Target, the large ribosomal subunit protein uL29 of Desulfovibrio: MADKKKAISRETTAELRNLSVAELSEKLAQQRLDLLHARFQLATAQLEKVSELKAMRKQVARISTILKEKAREDIHAGS

Starting design, an 85-residue minibinder: NDNEDPEDAALDRSPAGQAAMAYARATARLFDRAVAMVKRILKRDPGTSSATLVRRVKKRYPKLPLAEIKLIVKLVMGIEAAMAQ

Folding the sequences together gives this model.
């Protein structure tokens, strides 16, 4: 089935919690790069929706928070 | 509307989630400073190579990951070309 691009398909908190610390770290780095690219698109009038930047910032924050939680849990369990 | 997933909403409202959002906003200023630096170098010396720009930005802002610096340099050079049109 040839579907339209799902431009706003993002992982939920539940899906993110299933990822390892290494996977979350990579997702965080990629999400930060995507956010940086979107900021440049806005500056060149290629991105018309400021709300997309807000959503991307929220996703960066969610990934960062879950990564911190998992890393803290690993330290306490693994020490 | 930001409340489509209850776990997302709860995480966003948590103290840790609020702190992470504030940090994300603050780091945008670091990106803006790196962008401005690359623009200034290219304005004064349009022949500066991308490799030199990456090296200079990394030296000035060592906390920026190399991948982000490379993207900043690539995008600023592309914006300069587009603005000339």
């Amino acid at each position: 089935m040839a579907d339209k691009k799902k431009a706003i398909s993002r992982e939920t908190t539940a899906e993110l919690r299933n990822l390892s610390v290494a996977e979350l770290s990579e997702k965080l780095a990629q999400q930060r790069l995507d956010l940086l690219h979107a900021r440049f698109q806005l500056a060149t009038a290629q991105l018309e929706k400021v709300s997309e930047l807000k959503a991307m910032r929220k996703q960066v924050a969610r990934i960062s928070t879950i990564l911190k939680e998992k890393a803290r849990e690993d330290i306490h369990a693994g020490s | 509307n930001d409340n489509e997933d209850p776990e997302d909403a709860a995480l966003d409202r948590s103290p840790a989630g609020q702190a992470a959002m504030a940090y994300a906003r603050a780091t945008a200023r670091l990106f803006d400073r790196a962008v401005a630096m690359v623009k200034r170098i290219l304005k004064r010396d349009p022949g500066t190579s991308s490799a030199t720009l990456v090296r200079r930005v990394k030296k000035r802002y060592p906390k920026l990951p190399l991948a982000e610096i490379k993207l900043i340099v690539k995008l600023v050079m592309g914006i300069e070309a587009a603005m000339a049109q």

The site had two main patches. Binder helix 1, its preceding loop and the start of helix 2 met the target around R10, T13, A61, R62 and I66. The rest of helix 2 and helix 4 covered target L33, L36, H37 and F40, flanked by salt bridges to target R32 and R39. All structures and binding effects described here were computed, and none was measured.

## Variant 1: D32->Q

Binder D32, in helix 2, formed a salt bridge with target R39. With glutamine there, computed binding went down, and the binder could not be placed reliably. An amide cannot pair charges with arginine, which probably explained the loss. The starting design remained the baseline.

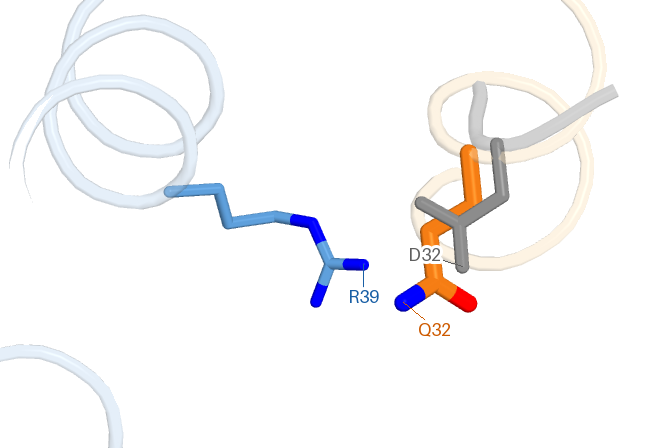
D32->Q laid onto the baseline pose beside target R39, with the old side chain gray, the new one orange and the target residue blue. Dashes in these pictures mark polar contacts in a single prediction; the discussion ignores those that don't recur across predictions.

## Variant 2: D2->E

Binder D2, in the opening loop, had no lasting hold on the target. Lengthening it to glutamate left predicted binding about the same. E2 found no steady partner either, and binder D5 lost its contact with target T12. The replacement was not kept.

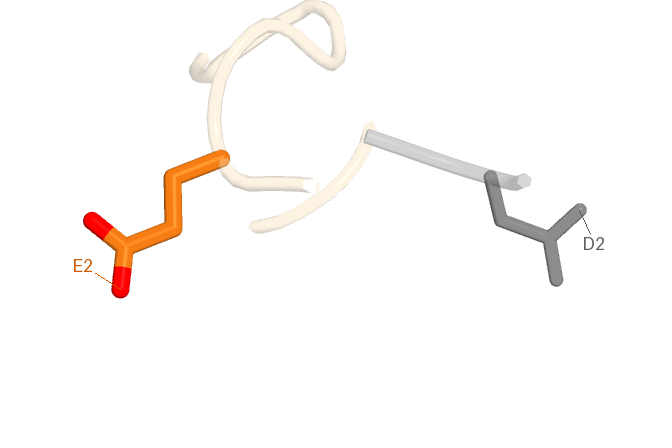
D2->E, with the old binder laid onto the new pose and no target residue near enough to draw.

## Variant 3: E7->H and L71->I

Binder E7 in helix 1 rested against target T13, and binder L71 in helix 4 against target L33 and L36. The variant was predicted to bind more weakly and was dropped. No dependable pose emerged, so either the lost charge or isoleucine's different branching could have been responsible.

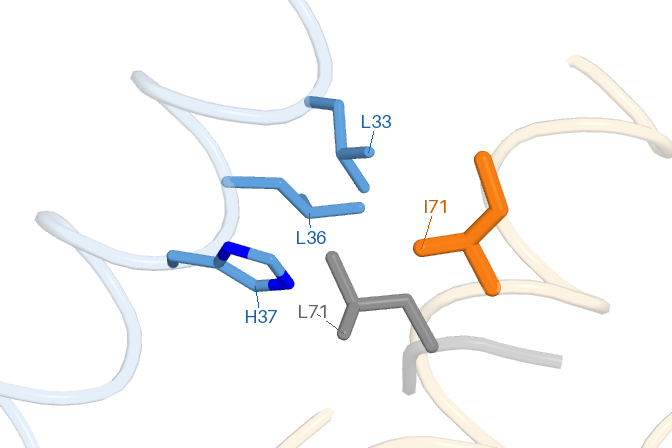
L71->I with target L33, L36 and H37.

## Variant 4: R25->Q and I72->V

Binder R25 in helix 2 grazed target R57, while binder I72 in helix 4 lay against target L36. Together the replacements were computed to be unfavorable, and the baseline stood. The binding geometry became uncertain. The shorter valine may have covered L36 less well, but it was never tested alone.

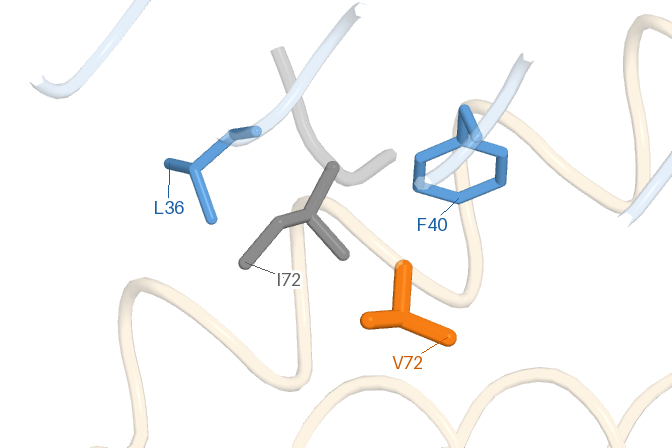
I72->V with target L36 and F40.

## Variant 5: L11->T

In helix 1, binder L11 nestled among target R62, T65 and I66. Threonine made the design less likely to bind, by the model, so leucine stayed. There was no trustworthy pose to inspect, but a hydroxyl plausibly suited this largely nonpolar contact poorly.

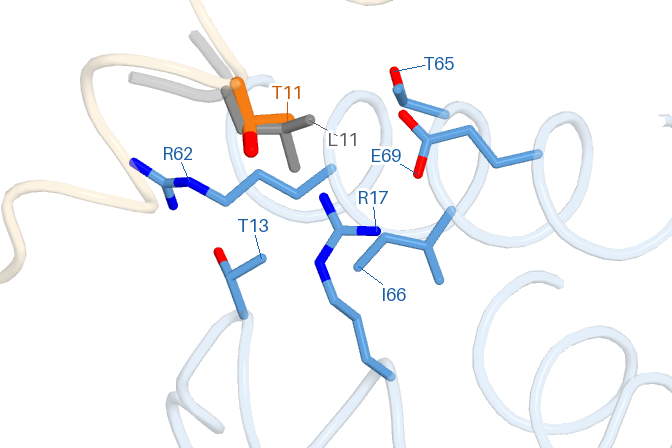
L11->T with target T13, R62, T65 and I66 among its neighbors.

## Variant 6: F31->H

Binder F31, in helix 2, leaned on target L36. With histidine in its place, computed binding went up sharply, and this variant became the baseline. H31 touched the same leucine, so the contacts did not explain the gain. A smaller, more polar ring may have been easier to accommodate near target R32 and R39.

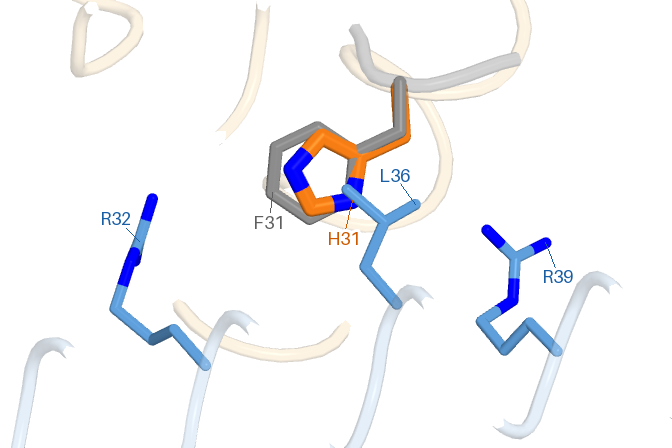
F31->H with target R32, L36 and R39.

## Variant 7: L71->P

In the new baseline, binder L71 touched target L33, L36 and H37. The proline variant was predicted to bind far more weakly and was discarded. It yielded no convincing complex. Proline lacks the backbone NH that a helix uses for hydrogen bonding, so it likely distorted helix 4 as well as removing leucine's packing.

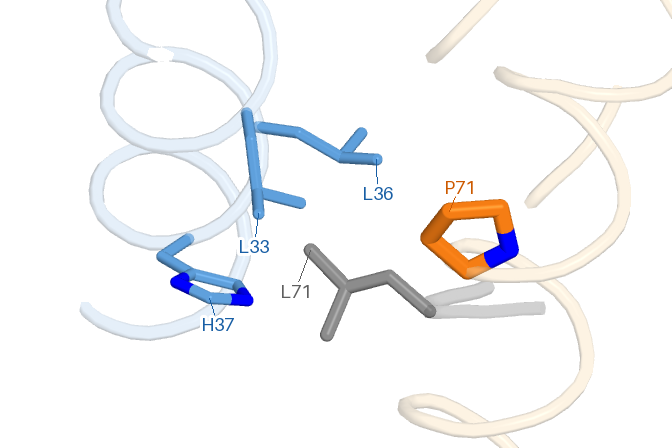
L71->P with target L33, L36 and H37.

## Variant 8: L11->V

Binder L11 still sat against target R62, T65 and I66. Valine made little difference to computed binding and was not adopted. V11 kept R62 and T65 but traded I66 for target T13. Valine resembles threonine in shape, which suggested that polarity had been the earlier problem, although the two were tested on different baselines.

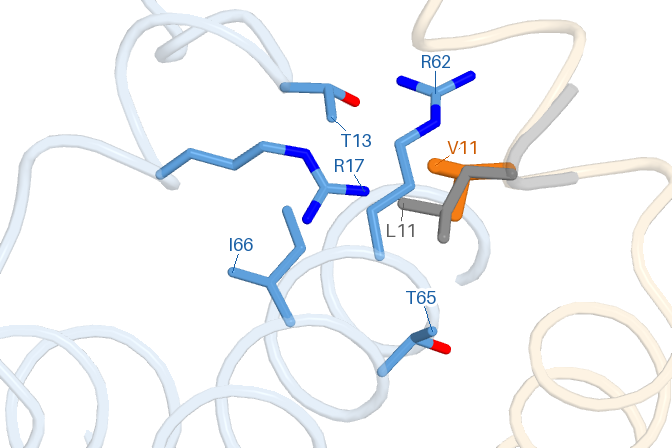
L11->V with target T13, R17, R62, T65 and I66.

## Variant 9: A24->V and R25->Y

In helix 2, binder A24 only brushed target V60, and binder R25 had no stable partner. The double replacement was predicted to bind more tightly and became the baseline. V24 reached target R57, V60 and A61, Y25 lay against R57, and binder L11 picked up target T13. Valine probably filled spare room while the ring covered part of the arginine, but their contributions could not be separated.

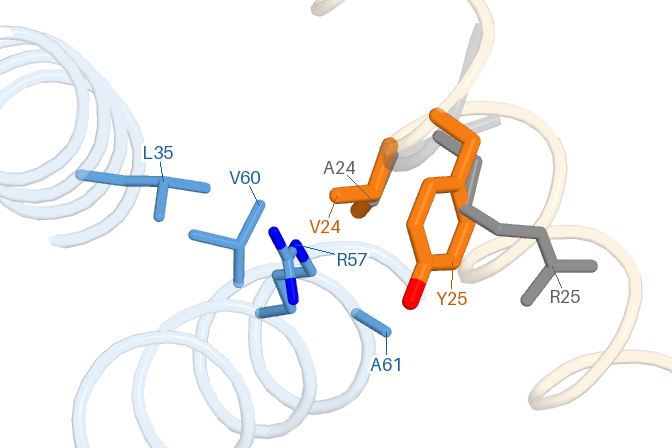
A24->V and R25->Y with target L35, R57, V60 and A61.

## Variant 10: D8->N and I79->H

Binder D8 in helix 1 hydrogen-bonded to the backbone and side chain of target T13, and met target R62 through packing and a salt bridge. Binder I79 in helix 4 touched target F40 and T44. Computed binding held roughly steady, so the baseline was unchanged.

N8 kept everything but the salt bridge, and H79 kept both partners. Binder A28 gained target R39, while binder L11 lost target T13. Preserving the hydrogen bonds and packing may have been enough.

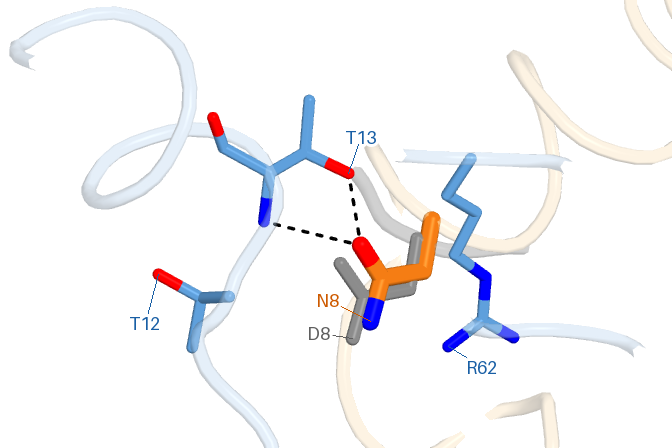
D8->N with target T12, T13 and R62.

## Variant 11: D12->G and L71->F

Binder D12 in helix 1 paired its charge with target R62, and binder L71 covered target L33, L36 and H37. Computed binding went down steeply, and neither replacement was kept.

G12 made no steady contact, and F71 exchanged target L33 for F40. Binder D8 lost its hydrogen bonds to target T13 and its packing against R62, although binder Y23 gained target R32 and S64. Glycine may have loosened helix 1, and the bulky ring may have shifted helix 4.

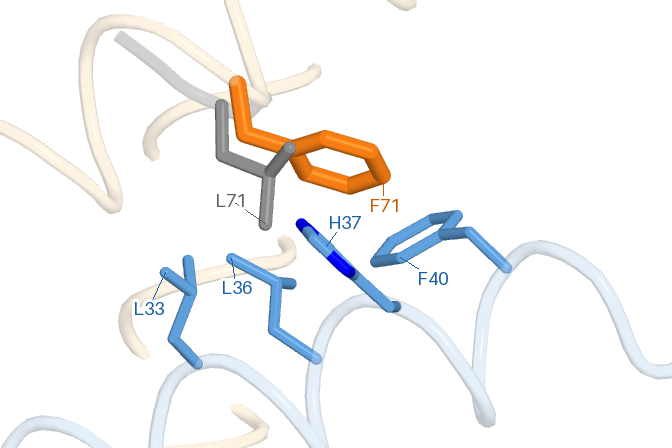
L71->F with target L33, L36, H37 and F40.

## Variant 12: P65->I

Binder P65, in the loop before helix 4, scarcely reached target R32. Isoleucine was computed to be unfavorable, so proline stayed. I65 packed against target A29 and R32, and binder Y23 and I72 also gained contacts. However, binder M21, L75 and V76 lost target K58, H37 and F40, respectively. Proline's rigidity perhaps helped seat the helices.

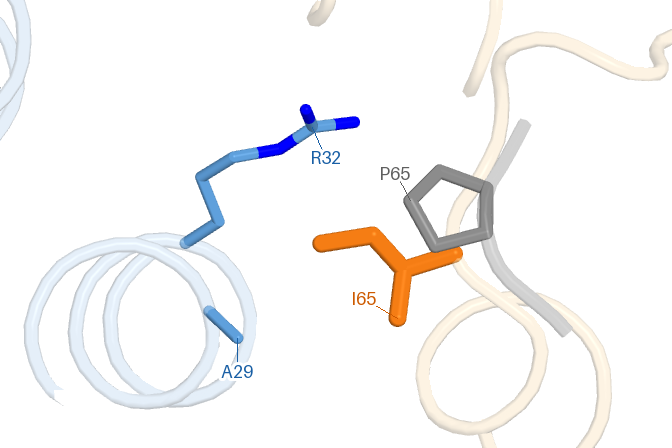
P65->I with target A29 and R32.

## Variant 13: L11->Y

Binder L11 now contacted target T13, R62, T65 and I66. By the model, the tyrosine variant was less likely to bind, and it was set aside. Y11 kept R62 and T65 and hydrogen-bonded to the latter, but lost T13 and I66. Binder E7 also left target T13. The large, polar-tipped ring probably fitted this space poorly.

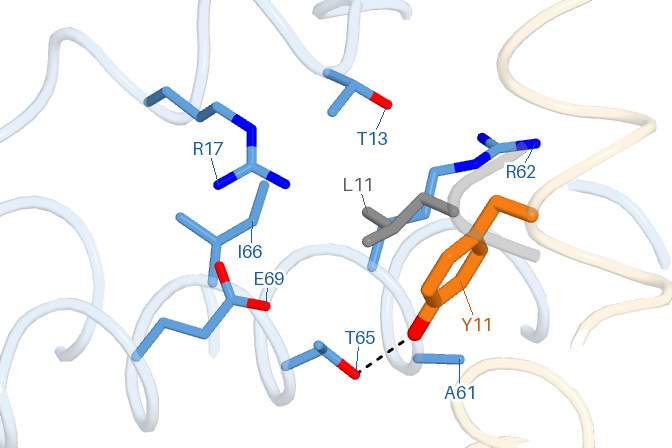
L11->Y with nearby target residues including T13, R62, T65 and I66.

## Variant 14: D8->L and L71->V

Binder D8 held target T13 and R62, while binder L71 spanned target L33, L36 and H37. Weaker binding was predicted for this pair, which was not carried forward.

L8 packed against target T12, T13 and R62 and made a backbone hydrogen bond to T13, but could not reproduce the carboxylate's interactions. V71 fell short of L33. Binder T27 gained a hydrogen bond to target R32, and binder L11 lost target T13. Either replacement could have caused the decline.

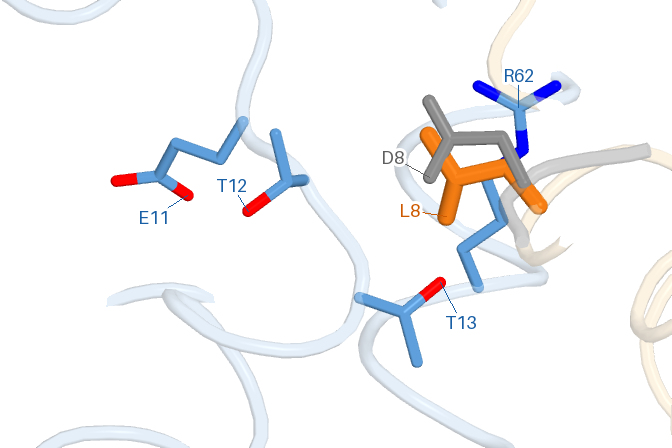
D8->L with target E11, T12, T13 and R62.

## Variant 15: D5->T

Binder D5, in the opening loop, made only glancing contact with target T12. Threonine was computed to be favorable and entered the baseline. T5 settled against T12, the backbone of binder N3 hydrogen-bonded to target R10, and binder D8 moved its salt bridge from target R62 to R10. Threonine's methyl group may have helped the loop lie against the target.

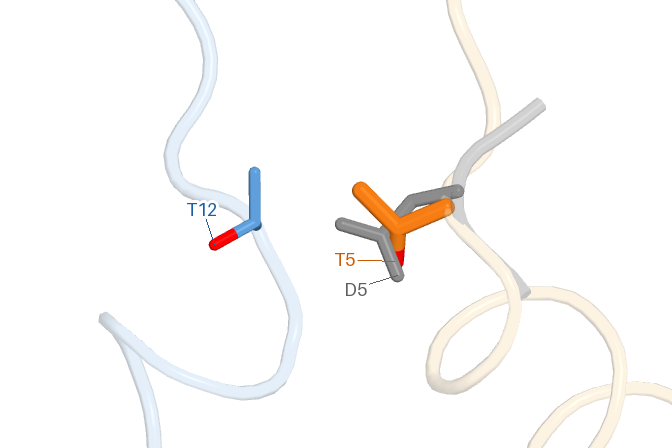
D5->T with target T12.

## Variant 16: D2->A

Binder D2 now made a backbone hydrogen bond to target R10 and touched target A55. With alanine, predicted binding was essentially unchanged, and the baseline stayed. A2 held neither contact, suggesting that they had contributed little.

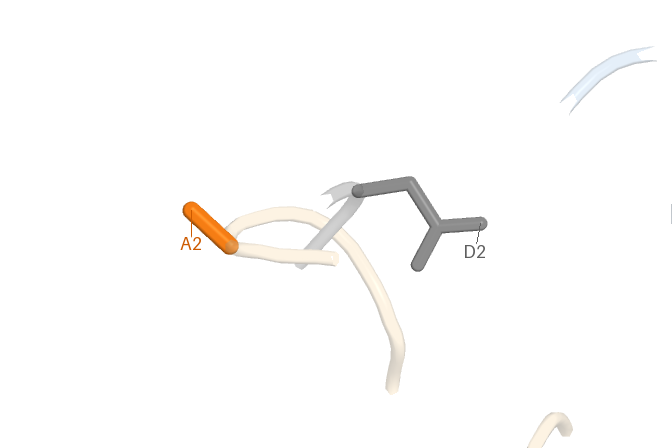
D2->A, with the old binder laid onto the new pose and no target residue near enough to draw.

## What the predictions favored

The best design carried D5->T, A24->V, R25->Y and F31->H, and was predicted to bind far more tightly than the start.

Its sequence: NDNETPEDAALDRSPAGQAAMAYVYATARLHDRAVAMVKRILKRDPGTSSATLVRRVKKRYPKLPLAEIKLIVKLVMGIEAAMAQ

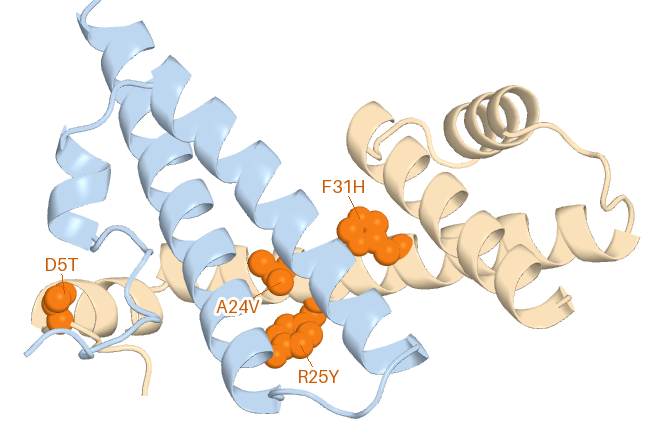
The final complex, with the target pale blue, the binder pale orange and the side chains changed from the start as orange spheres.

Over target L33, L36, H37 and F40, the predictions favored a nonpolar binder face built from L71, I72, L75, V76 and V35. Beside it, they strongly preferred histidine to phenylalanine at binder position 31, and an acid at 32 opposite target R39.

At the other patch, they favored a moderately sized aliphatic residue, leucine or valine, at binder position 11, and V24 with Y25 against target R57, V60 and A61. Threonine suited binder position 5, and a short hydrogen-bonding side chain appeared to suit position 8, facing target T13.

The changes to avoid, by the model, were threonine or tyrosine at binder position 11, glutamine at 32, isoleucine at 65 and proline at 71. Other replacements of binder L71, and the removal of D12, lowered computed binding in paired variants, so both residues were safer left in place. Extra contacts were no guarantee of tighter predicted binding when established ones were lost in exchange.